A minibinder for an Rrf2 family regulator, replacement by replacement

The target is an Rrf2 family transcriptional regulator from Exiguobacterium sp.

Target sequence: MRITQYTDYGLRTLIYLGAHPNDIVPMPQIAEHYAISPNHLMKVTQQLTKLGYVESVRGRNGGLRLTRAPKEINI

Starting binder sequence: PSPEILAFIGKAASKVARIFGKAEDEAEEIIAKGGAKKKKKKKKKEEDAEMDILFDVTNEVADKIIDKELKAQ

Predicted structure:
Amino acid sequence: MRITQYTDYGLRTLIYLGAHPNDIVPMPQIAEHYAISPNHLMKVTQQLTKLGYVESVRGRNGGLRLTRAPKEINI
Amino acid sequence: PSPEILAFIGKAASKVARIFGKAEDEAEEIIAKGGAKKKKKKKKKEEDAEMDILFDVTNEVADKIIDKELKAQ
């Protein structure tokens, strides 16, 4: 199986956000880190958000983070 | 990263690879049938334009696949 750029960008986004799980990461920071087009990354991240794996936080200090899945509180 | 984050990434990565990979395969088929005829205009920007088209078509196909997945719930 060959990973193409669209899938690759999705996986890289998940990995990057997983390394910063408590941060809200600006999308340009991810694009710069991997040296990829911000426009292409934006399209890919929109689908990750639709799937429910990524959340988009709006505003001046906004960005992306991994979705906090609803679950029962573990003690 | 914690074990919980690693498990989440693993599950997410597996599903993303399946869905986005299917979208890329379908997009390649769509482009091969329709898009190859019109790209002999400008050589210097041809590679950038092909990548844009590939991303746009793939993104549209992925959107439809995801809609189907969400409606199946």

Every structure here, like every gain, loss or lack of effect, is a computed estimate rather than a measurement.

The first design makes the replacements I19E and I66V in the starting binder, which serves as the parent, or best design so far. Both isoleucines touch the target's L51, and I66 also reaches its Q47 and K50. Predicted affinity falls. E19 finds no steady partner, and V66 no longer reaches Q47. Thinner hydrophobic cover around L51 is a plausible cause, though the two effects cannot be separated.

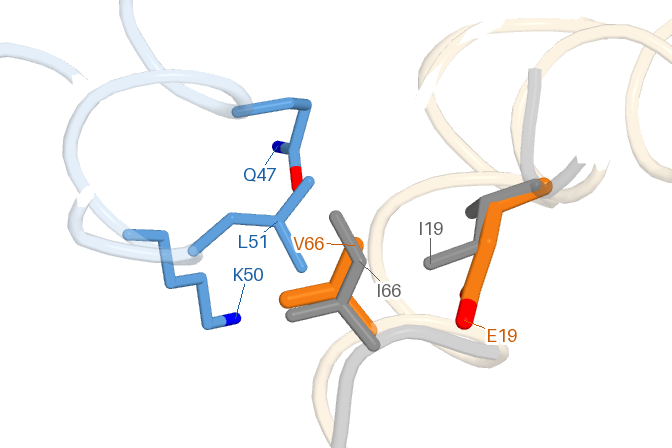
I19E and I66V, with old side chains in gray, new ones in orange, and target residues Q47, K50 and L51 in blue. Each close-up shows one of several predicted models, with close polar atoms joined by dashes; a bond that most other predictions lack is treated as absent in the text.

Next comes E24T, in the binder's first helix. The glutamate lies against target T4 and Y6, hydrogen bonding to T4 and T7 and to the backbone of Y6 and T7. The predicted effect is neutral, and the parent stays. Threonine keeps only the contact and bond with T4, which suggests that the glutamate's elaborate network brings little net benefit.

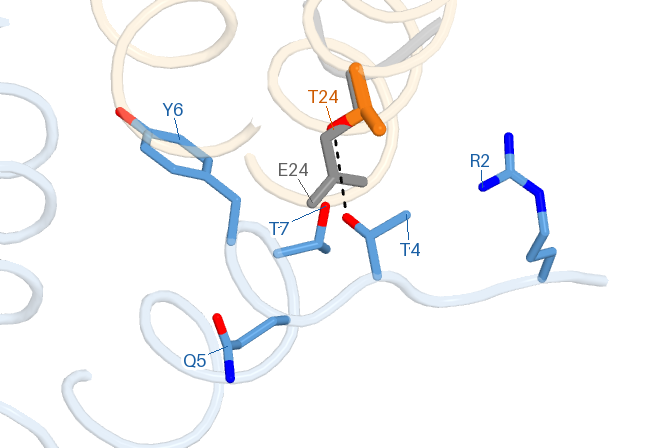
E24T beside target residues T4, Y6 and T7.

I66S and L70Q put polar side chains near the end of the second helix, where I66 meets target Q47, K50 and L51, and L70 rests on K50. The modelled interface deteriorates. S66 hydrogen bonds to Q47 but loses L51, while Q70 bonds to the backbone of K50. The new bonds apparently do not repay the nonpolar surface that the pair gives up.

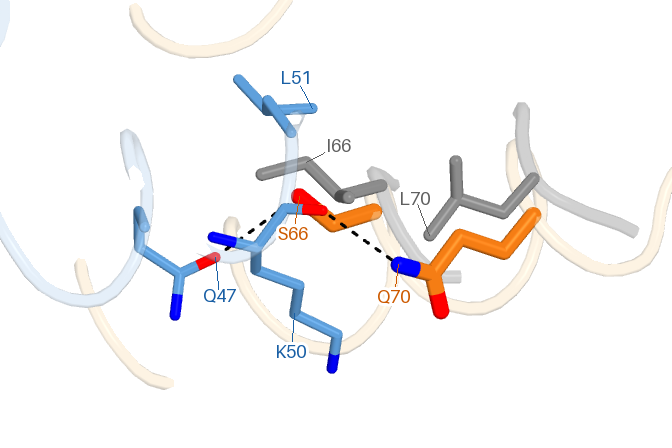
I66S and L70Q with target residues Q47, K50 and L51.

G21L adds a side chain to a first-helix glycine whose backbone hydrogen bonds to target T7. Predicted affinity holds about level, so leucine is not adopted. It leans on T7, but the backbone bond is gone, and one interaction may simply offset the other.

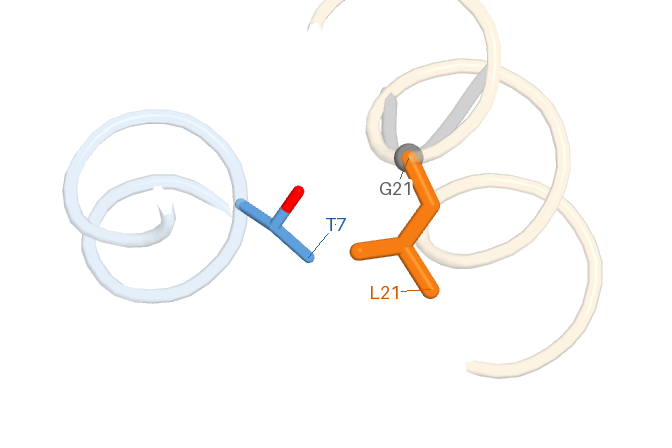
G21L next to target residue T7.

The following design pairs P1Y with F8H. The binder's N-terminal proline only grazes target G18, while F8, in the first helix, sits against target Y53 and L66. Together, the replacements are expected to hurt. The tyrosine contacts the target's G18 and A19 and bonds to its backbone at I15. The histidine bonds to the target backbone at T67 but leaves both Y53 and L66. That lost packing is a likely cost, although neither replacement is tested alone.

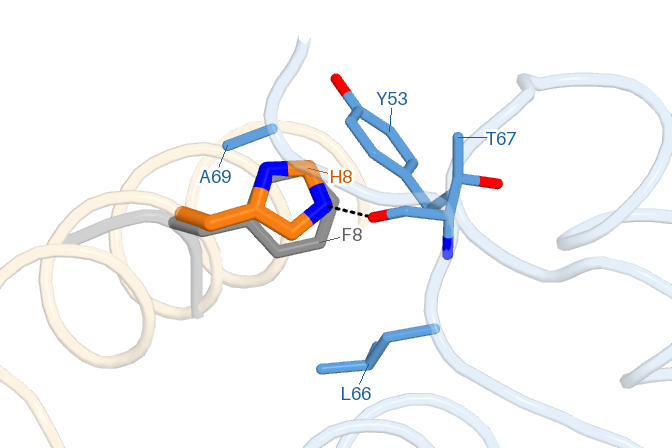
F8H among target residues Y53, L66, T67 and A69.

M51K places a charge in the binder's second helix, where methionine touches target Q5 and H40. The modelled interface is about as good as before, and the parent is kept. The lysine makes no lasting contact with the target, so the methionine's contacts seem dispensable.

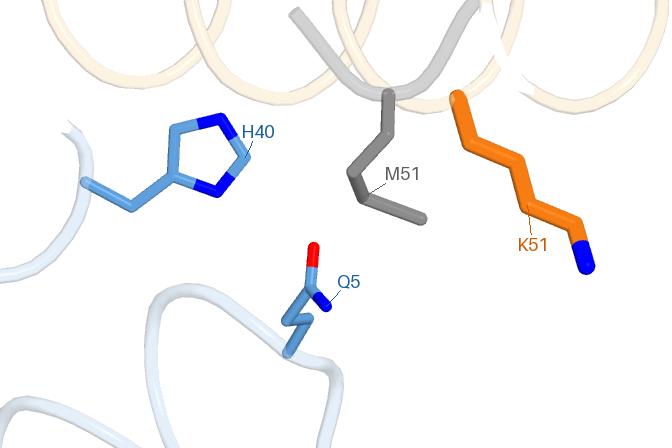
M51K near target residues Q5 and H40.

E24H returns to the glutamate that hydrogen bonds with the target's T4, Y6 and T7. Predicted affinity rises, and this design becomes the parent. Histidine simply rests against T4, without those bonds, while elsewhere binder D63 gains contact with target Q47. The contacts do not readily explain the gain. Removing the negative charge cannot be the whole story, because threonine does that too and is neutral.

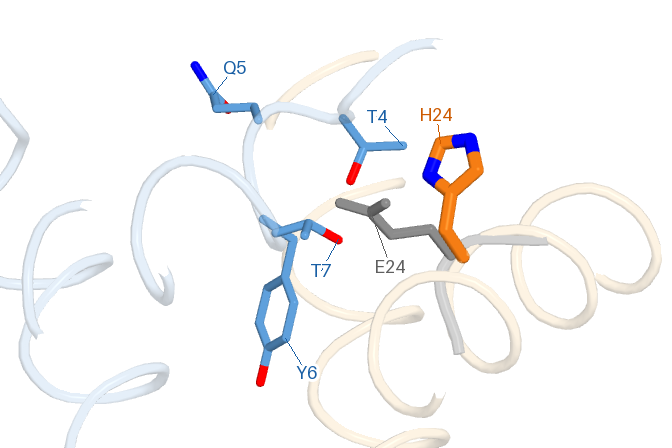
E24H with target residues T4, Q5, Y6 and T7.

On the parent now carrying H24, I66T changes just the isoleucine that lies across target Q47, K50 and L51. The predicted effect is negative. Threonine still touches K50 and L51, and it hydrogen bonds to Q47. Because it is branched like isoleucine but smaller and more polar, the result suggests that nonpolar bulk is worth more here than a hydrogen bond.

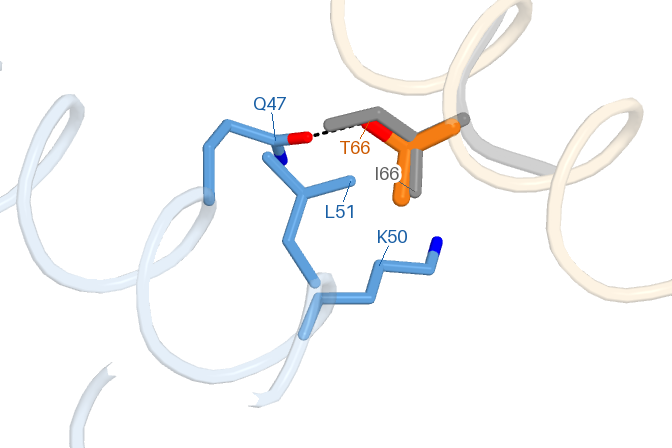
I66T facing target residues Q47, K50 and L51.

I5L rearranges a side chain early in the first helix, where isoleucine contacts target G18 and P21. Predicted affinity is essentially unchanged, and the replacement is left behind. Leucine keeps P21 and lets go of G18, so the exact shape at this position appears to matter little.

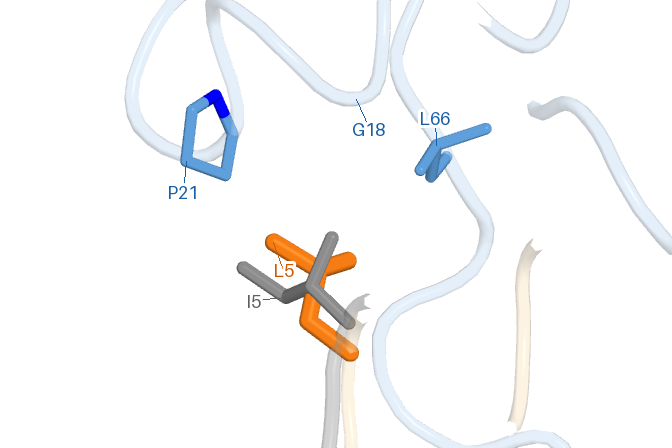
I5L with target residues G18, P21 and L66.

Another design combines N59M and I66T in the second helix. N59 hydrogen bonds to target Y6 and lies against Y6 and K43, while I66 covers target Q47, K50 and L51. The modelled interface deteriorates. Methionine adds contact with target V44 but gives up the bond to Y6, and threonine again bonds to Q47. Since I66T is unfavorable by itself, all we learn about N59M is that it does not rescue the pair.

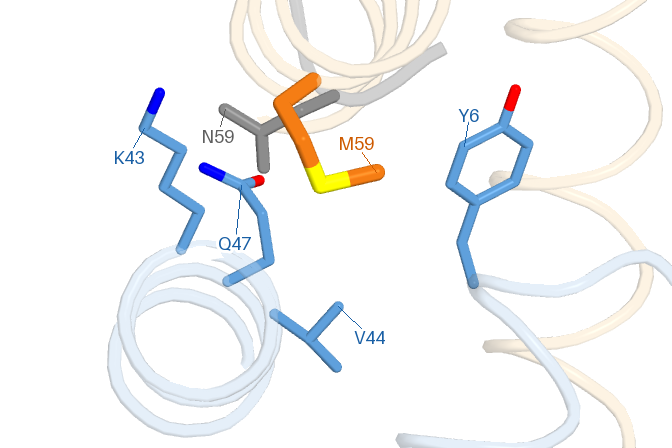
N59M among target residues Y6, K43, V44 and Q47.

I5T and G21N both bring polar groups to the first helix. In the parent, I5 touches target G18 and P21, and G21 only brushes target T7. The modelled interface improves, and both replacements join H24 in the new parent. The threonine retains G18. The asparagine lies against target R2 and hydrogen bonds to its backbone and to T7. Nearby, binder A17 now meets target M1, and binder D25 forms a salt bridge with R2. A better hold on the target's N-terminus is an appealing explanation, but neither replacement is isolated, so the credit belongs to the pair.

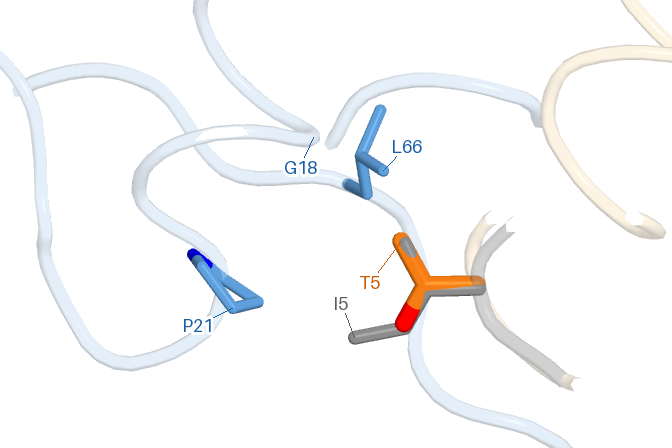
I5T beside target residues G18, P21 and L66.

K15M removes the charge from a first-helix lysine that rests on target Y53. It is expected neither to help nor to hurt, and lysine stays. Methionine keeps Y53 and also reaches target I75. Both side chains offer a long nonpolar stretch, which may be all that the tyrosine ring needs.

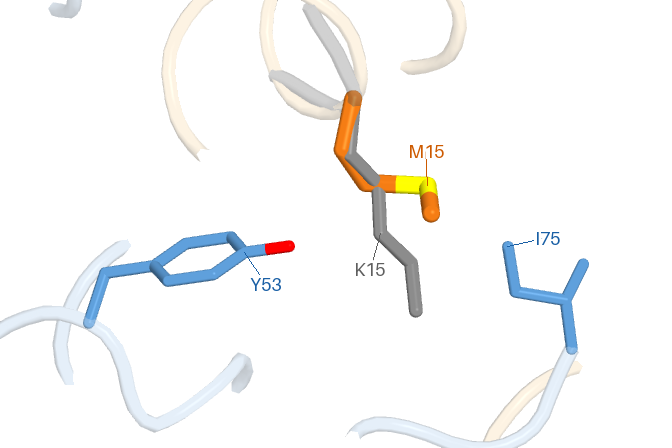
K15M with target residues Y53 and I75.

T58A trims a second-helix threonine that sits against target Y6. Predicted affinity falls. Alanine still touches Y6, so no vanished partner accounts for the decline. Perhaps its lone methyl group covers the ring less fully than threonine does.

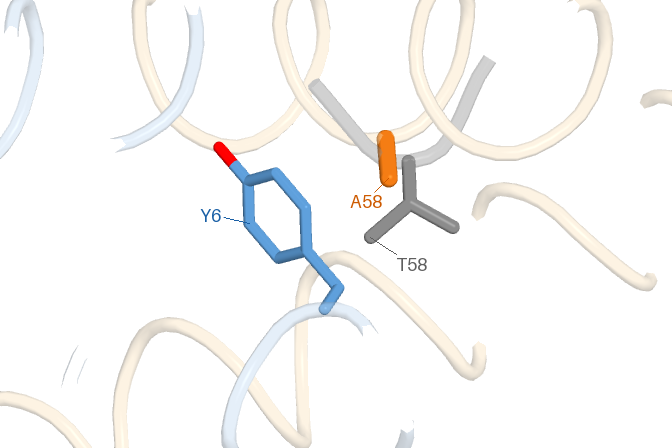
T58A next to target residue Y6.

One helical turn away, F55I replaces a ring that contacts target Y6, Y9, H40 and V44. The predicted effect is roughly nil, and the parent keeps F55. Isoleucine misses V44 but holds the other partners, suggesting that a sizeable aliphatic side chain can stand in for the aromatic one.

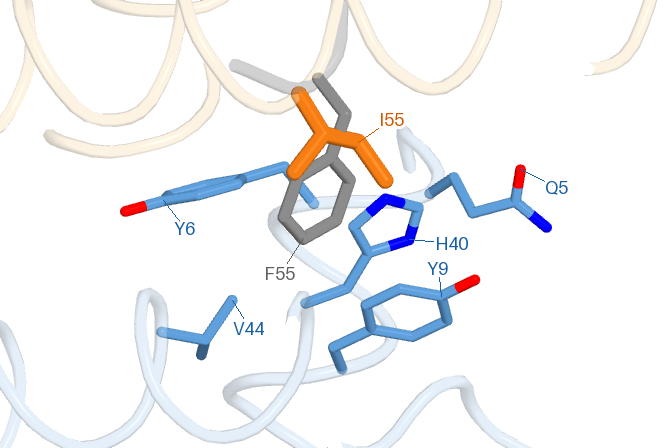
F55I among target residues Y6, Y9, H40 and V44.

K11H and N59M alter both helices. K11 makes only glancing contact with target Y53, while N59 touches target Y6 and K43 and hydrogen bonds to Y6. The combination is expected to hurt. Histidine settles against Y53, and methionine again trades the Y6 bond for contact with target V44. Binder F20 also gains V44 while losing target T7 and L48. The missing bond or the altered seating of F20 could be responsible, but a cost from K11H cannot be excluded.

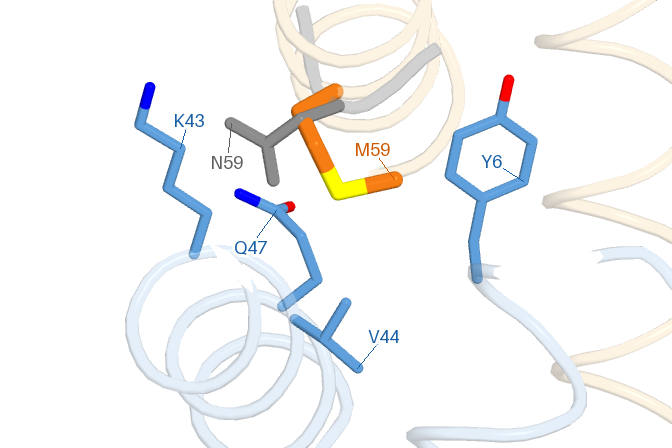
N59M with target residues Y6, K43, V44 and Q47.

I19V and N21Q shorten one side chain by a carbon and lengthen another by the same amount. I19 touches target L51, and N21 bonds to target T7 and the backbone of R2. The predicted effect is negative. Valine has no stable contact, glutamine merely skims target R2, T4 and T7, and binder A17 parts from target M1. Each replacement preserves the chemistry, so reach probably matters at one or both positions.

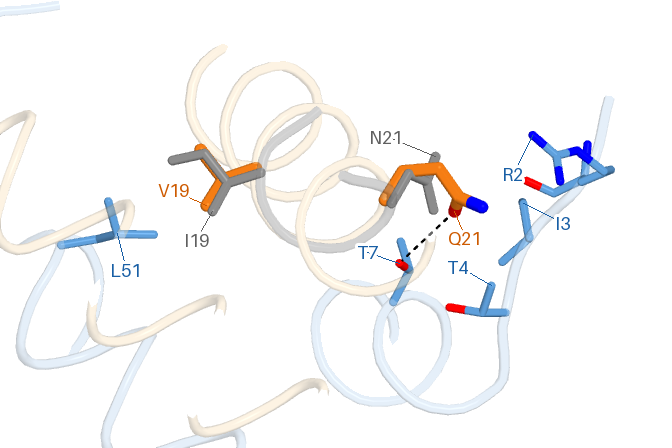
I19V and N21Q with target residues R2, T4, T7 and L51.

F20L changes the first-helix phenylalanine that nestles among target Y6, T7, Q47 and L48. Predicted affinity falls. Leucine keeps Y6 and T7 but loses Q47 and L48. The ring seems to bridge two target helices, a gap that the smaller leucine cannot span despite being hydrophobic.

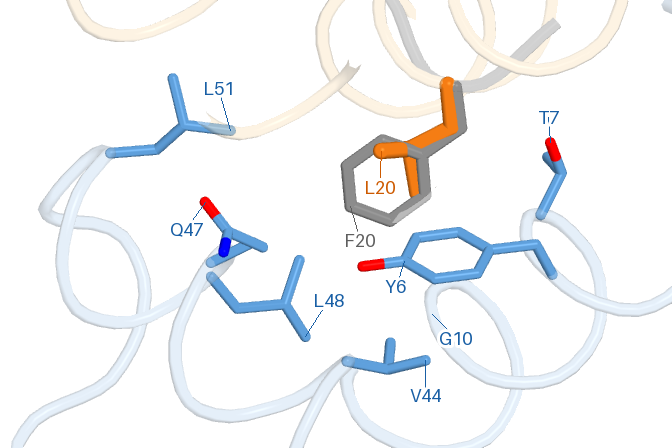
F20L among target residues Y6, T7, Q47 and L48.

I9H and F55Y introduce polar groups at two hydrophobic positions. In this parent, I9 contacts target L66, and F55 contacts target Y6, Y9, H40 and V44. The modelled interface deteriorates sharply. Histidine keeps L66 and bonds to the target backbone at T67, while tyrosine bonds to target Q5 and loses V44. The binder's T5, F8 and A12 also lose the target's G18, L66 and L14, respectively. This hints that the start of the first helix is displaced, though either replacement could contribute to the large drop.

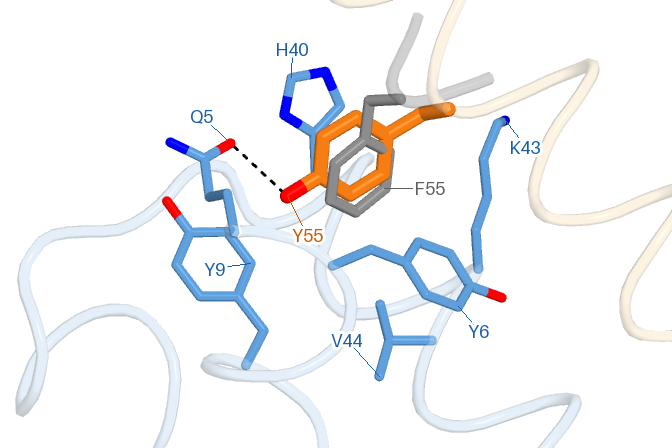
F55Y with target residues Q5, Y6, Y9, H40 and V44.

The best design overall carries I5T, G21N and E24H. Its predicted affinity is higher than that of the starting binder, and its interface is modelled with confidence.

Final binder sequence: PSPETLAFIGKAASKVARIFNKAHDEAEEIIAKGGAKKKKKKKKKEEDAEMDILFDVTNEVADKIIDKELKAQ

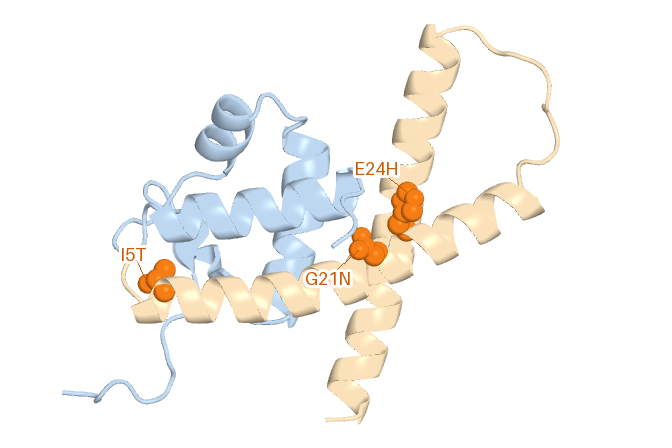
The whole final complex, with the target in pale blue, the binder in pale orange, and the side chains changed by I5T, G21N and E24H as orange spheres.

For this target, the predictions favor well-fitted hydrophobic contacts from both binder helices. Position 20 prefers phenylalanine to leucine, with the ring reaching from the target's Y6 and T7 to its Q47 and L48. Position 66 prefers isoleucine against target Q47, K50 and L51, and position 58 prefers threonine to alanine against target Y6. Position 55 accepts either phenylalanine or isoleucine. The binder's F8, I9 and I19 also look worth keeping, as does N59 with its bond to target Y6, although that evidence comes only from paired replacements.

Near the target's N-terminus, the predictions favor histidine at binder position 24 and asparagine at 21, the latter adopted together with threonine at 5. Binder positions 5, 15 and 51 tolerate the single replacements tried. The binder's D25, D56, D63 and D67 form modelled salt bridges with the target's R2, K43 and K50, but their importance is untested. The main thing to avoid is shrinking the hydrophobic anchors or making them polar, since those designs are predicted to bind less well even when new hydrogen bonds appear.